# An antibody Fv against a Streptomyces ANTAR protein

The target, an ANTAR domain-containing protein from Streptomyces: MREQLDQDHDMHIAPSGPEAPAQPEPGLNGEVAALRSEIEGLRTALSSRPVIDIARGILIASTPCTSSQAWQTLVSASQESNIKLRDIAHQLVESFHGIPLPPATRRALQTAIRHTRAR

The starting antibody Fv: VH: DVQLQESGPGLVKPSQSLSLTCTVTGYSVTSVGEWNWIRQFPGNKLEWMGYITNIELIFYNPSLKSRISITRDTSKNQFFLQLNSVTTEDTATYYCAIFSGRTSYWGQGTLVTVSA VL: DIVLTQSPTIMSVSPGEKVTLTCSASSSVSTSFMYWYQQKPGSSPKVWIYSASNLASGVPARFSGSGSGTSYSLTISSMEAEDAASYFCLQQSFSSFTFGGGTKLELK

A model of the two together, with the target as the first chain:
Amino acid sequence: MREQLDQDHDMHIAPSGPEAPAQPEPGLNGEVAALRSEIEGLRTALSSRPVIDIARGILIASTPCTSSQAWQTLVSASQESNIKLRDIAHQLVESFHGIPLPPATRRALQTAIRHTRAR
Amino acid sequence: DVQLQESGPGLVKPSQSLSLTCTVTGYSVTSVGEWNWIRQFPGNKLEWMGYITNIELIFYNPSLKSRISITRDTSKNQFFLQLNSVTTEDTATYYCAIFSGRTSYWGQGTLVTVSA
Amino acid sequence: DIVLTQSPTIMSVSPGEKVTLTCSASSSVSTSFMYWYQQKPGSSPKVWIYSASNLASGVPARFSGSGSGTSYSLTISSMEAEDAASYFCLQQSFSSFTFGGGTKLELK
């Protein structure tokens, strides 16, 4: 019974959290390594969450869109451009303060928005 | 007090480009909102043409996608429309408008006639 | 792309009558992004109702908005002369806007 579940359930982690465990290591040493990897992924997601939430708010206000659409836009832009989600979010926050979006990020966001709208 | 003013030529020949400027006072083009161009045809039909956001994301009506360009100049607090390859069917009153959630601000509109 | 249909194109009503204007969408639209605009001759359009049912600032309480999904309406409980205008519905489907064809409301 492996609910990896004493992992912190009092937090809701956005879909950008750690990848689902696809290939746990067998044996005790492999299990510890898998758990440590998952903890690091969760810590990274938690540390990135405030800037991602701010970027979602910027998209909600600017395009405008629903919270779900803003999230899907950020995820899709990250996946299609190979720019990390946190970095896109940071660039969006900076653009709200007058630093222009890098061209690759602007293109990725516009493409992602068009794909989300088509759906 | 927010004011928008459209400016540009009122007469354009077919196959040429239509260029309009929206000059904004009382609201910064870097503020939150959608900065739109909208036209109204004879017979009163309204058509949204496109917008630019305060973070320079740009979206166009698909019916115009290959012909339209919207840009801005933050130092002059202006945004611009260019519509290429015009025909007489592009004759309309052109508005600039800021959509800001619960309200909108519109210019008075400028008639552009496309005629030989 | 979503098409908004408004019928009839022209509606004439007497003072004091209840008015209902309709807007039908070709596919479902979120109430959060459904708007009504009023336009009088010689003037630019004004937001009249936002988020399907909320009156814009300065709009008389005799106006109301309702609907969901593909069917939306604007109602005037008692027609007044100043309400004679064209009314357009507008929807936003993430990053784009679509206007309905409009209904011209006339005082008879």

Residues are numbered sequentially along each chain, not by an antibody scheme. The site joins two helical regions of the target, around Ser62 and from Arg106 to Arg117, with nearby Phe96 and a loop carrying Pro64 and Cys65. The heavy chain mainly meets the helices, while the light chain covers the loop and reaches Ile113.

All structures and binding effects here are computed, not measured. Each candidate is made from, and compared with, the best design so far, called the parent.

## CDR-H2 and the edges of the site

The first candidate puts aspartate in place of heavy-chain Gly33 and proline in place of light-chain Ser96, which graze target Ser62 and Arg117, respectively. One would expect this variant to bind more weakly than the parent. It has no reliable pose, and neither substitution can be blamed alone.

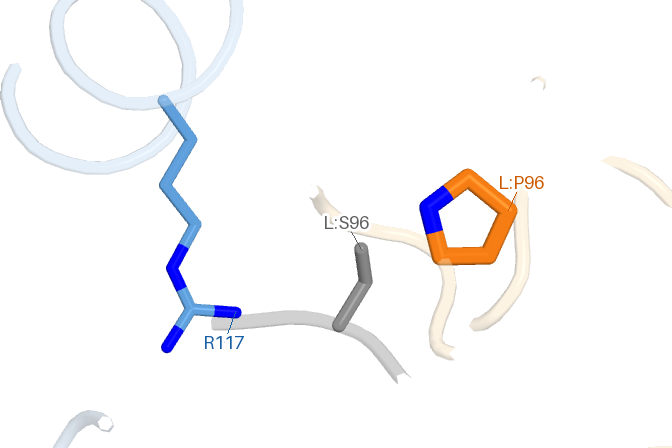
Proline (orange) in place of light-chain Ser96 (gray), with target Arg117 (blue). In every panel, a dashed line is a polar contact in that particular model; a bond that most other predictions lack is treated as absent in the text.

Next comes proline in place of heavy-chain Leu57, which rests against target Leu109. Predicted binding goes down. The model settles on no clear pose, but proline may distort the loop while shortening its hydrophobic reach.

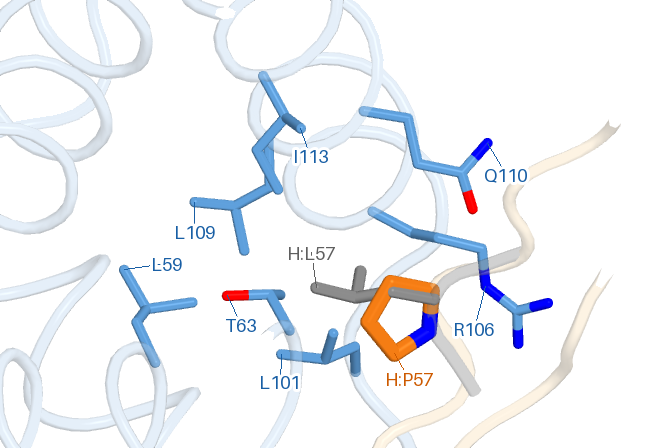
Proline in place of heavy-chain Leu57, overlaid on the parent's pose, with target Leu109 and Gln110.

Phenylalanine in place of heavy-chain Leu57 changes the same contact with target Leu109. Modelled affinity is lower. The placement is uncertain, though a flat ring may fit less easily than a branched chain.

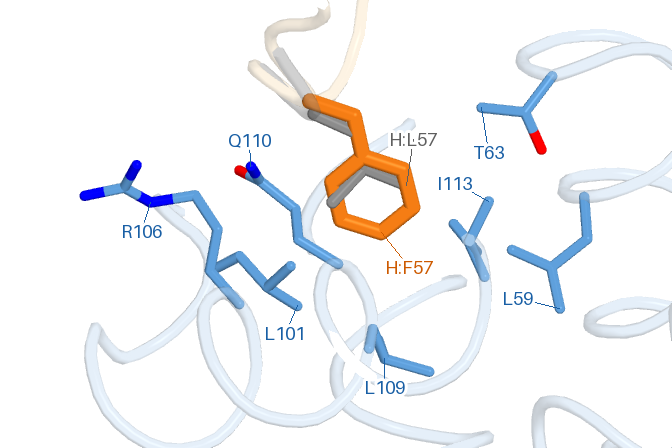
Phenylalanine in place of heavy-chain Leu57, with target Leu59, Leu101 and Leu109.

Another candidate combines histidine in place of heavy-chain Leu57, against target Leu109, with tyrosine in place of light-chain Ser96, at the fringe of target Arg117. Once both are made, the computed interaction is undermined. No dependable pose emerges. A polar ring may suit Leu109 poorly, but the tyrosine could also be responsible.

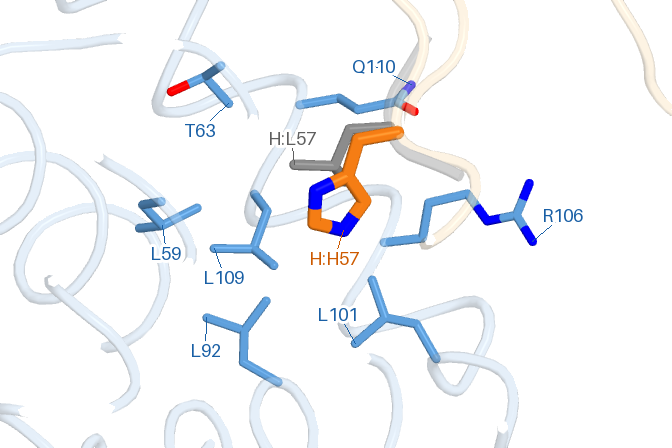
Histidine in place of heavy-chain Leu57, overlaid on the parent's pose, with target Arg106 and Leu109.

## Along the helix carrying Leu109 and Ile113

Light-chain Phe94 spreads across target Cys65, Gln69, Ile113, Thr116 and Arg117. Isoleucine in its place is predicted to enhance affinity, and this candidate becomes the parent. The isoleucine nestles against target Thr63, Cys65 and Ile113, and light-chain Phe97 now meets target Pro64. A smaller hydrophobic side chain may let CDR-L3 sit closer to the target's loop.

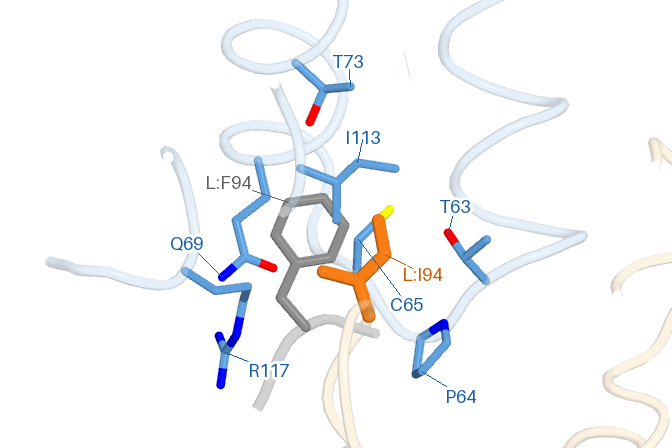
Isoleucine in place of light-chain Phe94, with target Thr63, Cys65 and Ile113.

Tyrosine in place of heavy-chain Leu57, the partner of target Leu109, is predicted to be highly detrimental to binding. There is no trustworthy pose, but the result fits a position that prefers leucine's shape to a ring.

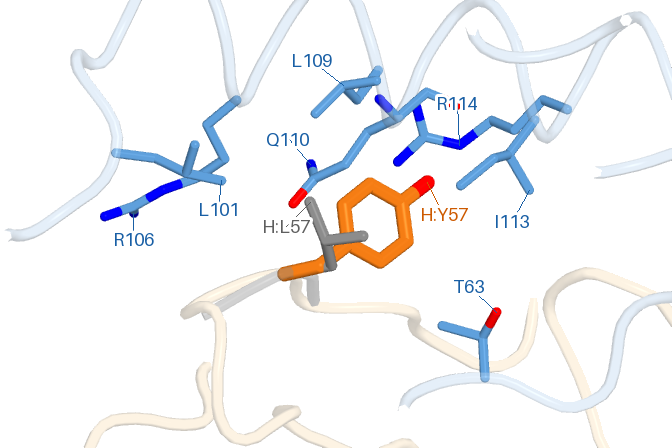
Tyrosine in place of heavy-chain Leu57, overlaid on the parent's pose, with target Leu109 and Ile113.

## The Phe96 patch and CDR-L3

Proline goes in place of heavy-chain Val32, which touches target Ala61 and Phe96. One would expect tighter binding from this variant, and the proline is carried forward. Its partners are unchanged, so contacts do not explain the gain. It may steady CDR-H1 while keeping the patch nonpolar.

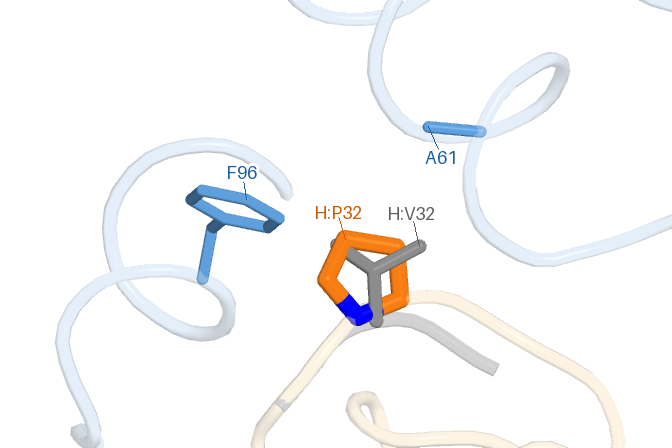
Proline in place of heavy-chain Val32, with target Ala61 and Phe96.

Arginine in place of heavy-chain Pro32, on that patch, comes with glycine in place of light-chain Ser95, which skims target Ile113, Arg114 and Arg117. Computed binding falls.

The arginine only brushes target Ala61. The glycine backbone hydrogen-bonds to target Thr63 and Arg117, and heavy-chain Tyr51 also bonds to Thr63, but the light chain loses packing against target Pro64 and Thr66. The lost packing plausibly outweighs the new bonds, though the two substitutions cannot be separated.

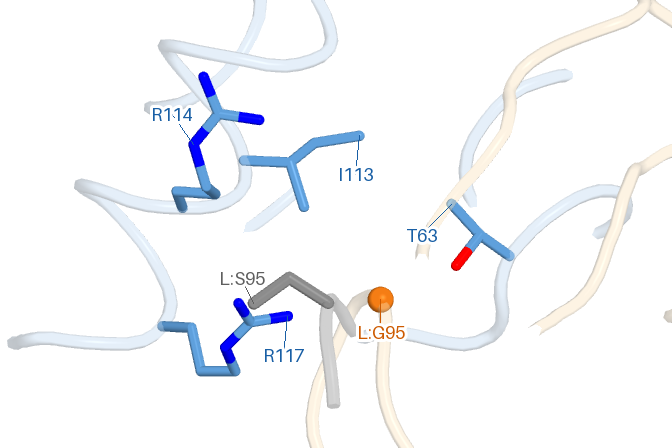
Glycine in place of light-chain Ser95, with target Thr63 and Arg117.

The next pair is leucine in place of heavy-chain Ile55 and methionine in place of light-chain Ile94. The first position lies against target Ile58, Ser62, Ser95 and Phe96, the second against target Thr63, Pro64, Cys65 and Ile113. Predicted affinity is far lower, with no convincing pose. Both replacements are hydrophobic, suggesting that shape matters at one position or both.

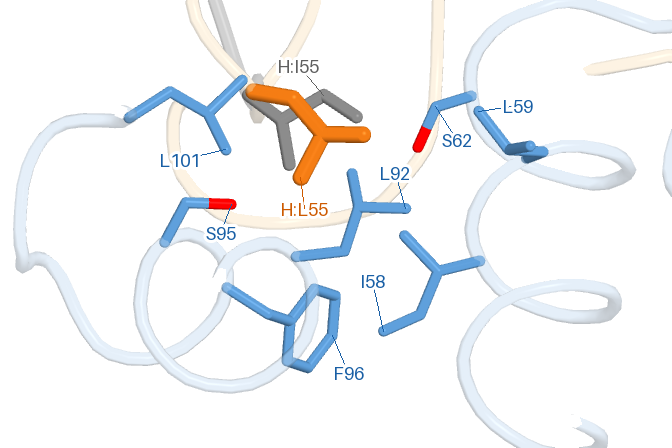
Leucine in place of heavy-chain Ile55, with target Ile58, Ser62, Ser95 and Phe96.

## Between the Pro64 loop and Gln110

Heavy-chain Phe59 lies along target Gln110, Ile113 and Arg114, while light-chain Phe33 covers target Pro64, Cys65 and Thr66. With histidine in place of the former and leucine in place of the latter, the modelled interaction is severely undermined. The pose is unresolved, and losing either phenyl ring could be the cause.

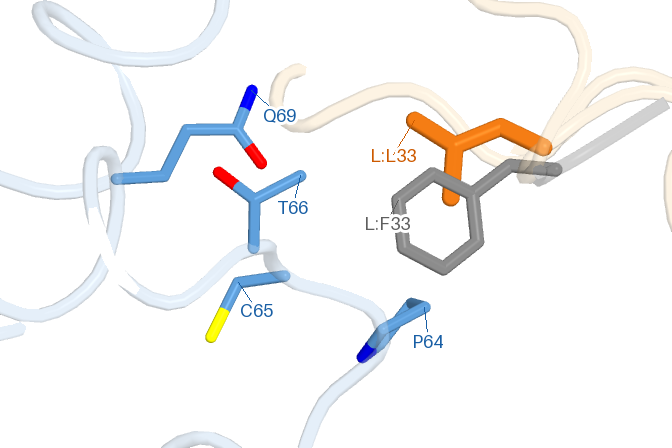
Leucine in place of light-chain Phe33, overlaid on the parent's pose, with target Pro64, Cys65 and Thr66.

Proline in place of heavy-chain Glu34, which contacts target Thr63 and Pro64, accompanies tyrosine in place of heavy-chain Trp35, which has no lasting target contact. Together they are predicted to benefit binding, and both join the parent.

The proline only grazes target Ser62 and Pro64, the tyrosine makes no consistent contact, and light-chain Ile94 loses its packing against target Pro64. Contacts leave the gain unexplained, so a change in loop shape or support is only a guess.

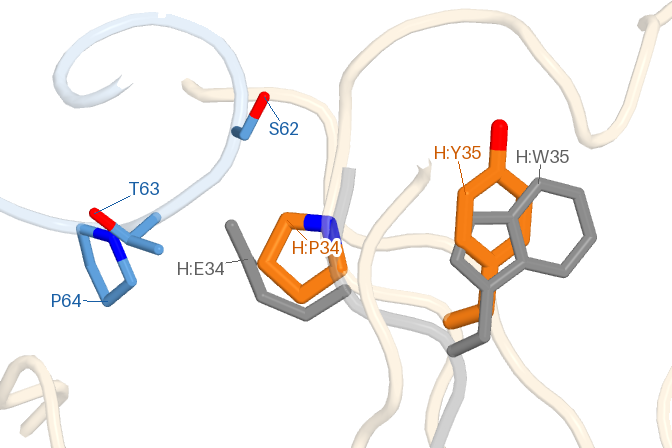
Proline and tyrosine in place of heavy-chain Glu34 and Trp35, with target Ser62, Thr63 and Pro64.

Now tryptophan goes in place of heavy-chain Phe59, which in this parent touches target Gln110 and Ile113. One would expect much weaker binding. The larger ring keeps Gln110 but loses Ile113, a loss that a new contact between heavy-chain Leu57 and target Leu101 apparently cannot repay.

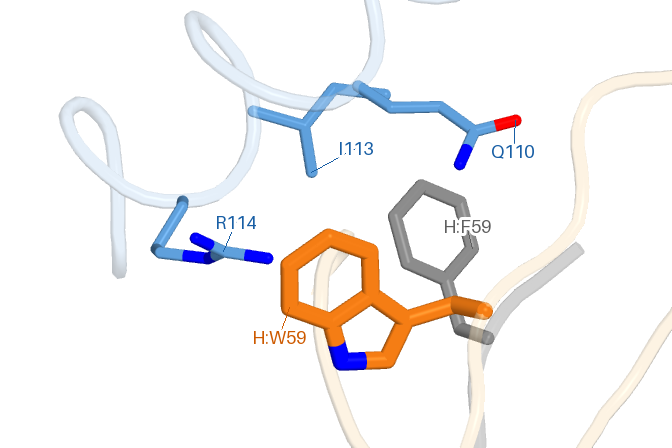
Tryptophan in place of heavy-chain Phe59, with target Gln110, Ile113 and Arg114.

Tyrosine in place of heavy-chain Phe59 adds just a hydroxyl to the ring beside target Gln110 and Ile113. Predicted binding drops sharply. No firm pose shows why, but the hydroxyl may lack room or a hydrogen-bond partner.

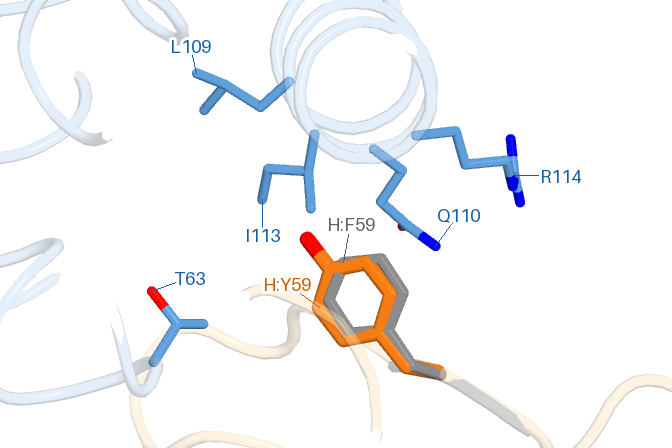
Tyrosine in place of heavy-chain Phe59, with target Thr63, Gln110 and Ile113.

## Around Ser62 and the adjoining loop

Alanine in place of heavy-chain Gly33, in glancing contact with target Ala61 and Ser62, is paired with asparagine in place of light-chain Ser30, which has no regular target partner. Computed affinity is higher, and both are kept.

The alanine retains those faint contacts, the asparagine just reaches target Thr66, and heavy-chain Ile55 stops packing against target Phe96. These shifts explain little. Alanine may stiffen its loop, but neither substitution earns the credit alone.

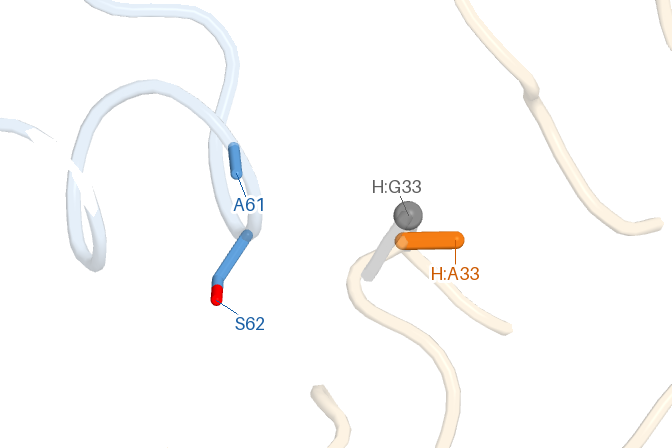
Alanine in place of heavy-chain Gly33, with target Ala61 and Ser62.

Tyrosine in place of heavy-chain Leu57, now against target Leu109 and Gln110, is combined with proline in place of light-chain Ser93, which brushes target Pro64. The predicted interaction is greatly weakened, and no credible pose emerges. The tyrosine's earlier result suggests it could account for this, leaving the proline's effect unknown.

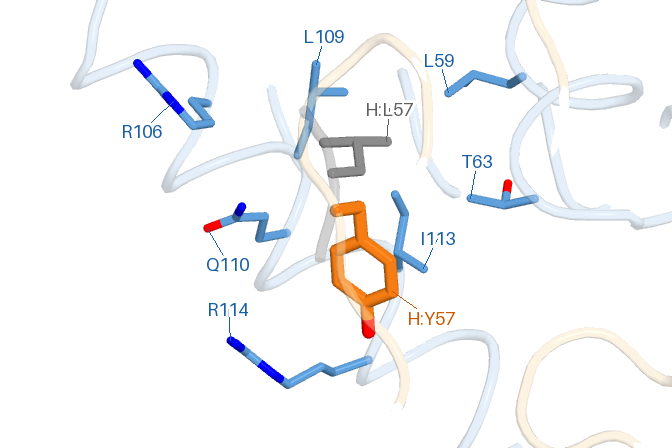
Tyrosine in place of heavy-chain Leu57, with target Leu109, Gln110 and Ile113.

Leucine in place of heavy-chain Thr53, which leans on target Ser62, is predicted to reduce affinity greatly. The leucine touches target Ser62 and Thr63, new hydrogen bonds reach Thr63, and heavy-chain Leu57 meets target Arg106. However, heavy-chain Ile55 loses its hold on target Ser62 and Ser95, suggesting that the added bulk unseats it.

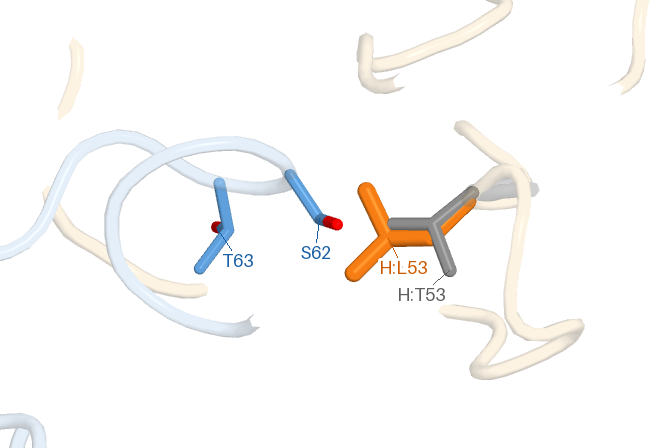
Leucine in place of heavy-chain Thr53, with target Ser62 and Thr63.

## The whole interface

The best design overall: VH: DVQLQESGPGLVKPSQSLSLTCTVTGYSVTSPAPYNWIRQFPGNKLEWMGYITNIELIFYNPSLKSRISITRDTSKNQFFLQLNSVTTEDTATYYCAIFSGRTSYWGQGTLVTVSA VL: DIVLTQSPTIMSVSPGEKVTLTCSASSSVNTSFMYWYQQKPGSSPKVWIYSASNLASGVPARFSGSGSGTSYSLTISSMEAEDAASYFCLQQSISSFTFGGGTKLELK

It carries heavy-chain Pro32, Ala33, Pro34 and Tyr35, with light-chain Asn30 and Ile94. It is predicted to bind far better than the starting Fv, through a confidently modelled interface.

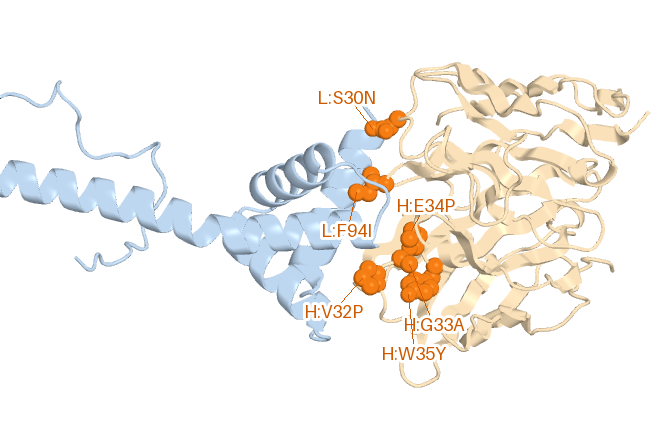
The final complex, with the target pale blue, the binder pale orange and side chains that differ from the start as orange spheres.

On the heavy chain, the predictions favor keeping CDR-H2 intact. That means compact Thr53 and hydrogen-bonding Asn54 at target Ser62, branched Ile55 against target Ile58 and Ser95, and aliphatic Leu57 against target Leu109. The backbone of heavy-chain Ile58 bonds to target Gln110, and heavy-chain Phe59 lays a plain phenyl ring on target Ile113. In CDR-H1, nonpolar Pro32 suits target Ala61 and Phe96.

On the light chain, they favor a compact hydrophobic residue, Ile94, between target Cys65 and Ile113, with light-chain Phe33, Gln92 and Phe97 gathered around target Pro64.

They argue against rings at heavy-chain position 57, larger or more polar rings at 59, and leucine's bulk at 53. They also discourage trading existing packing for extra hydrogen bonds.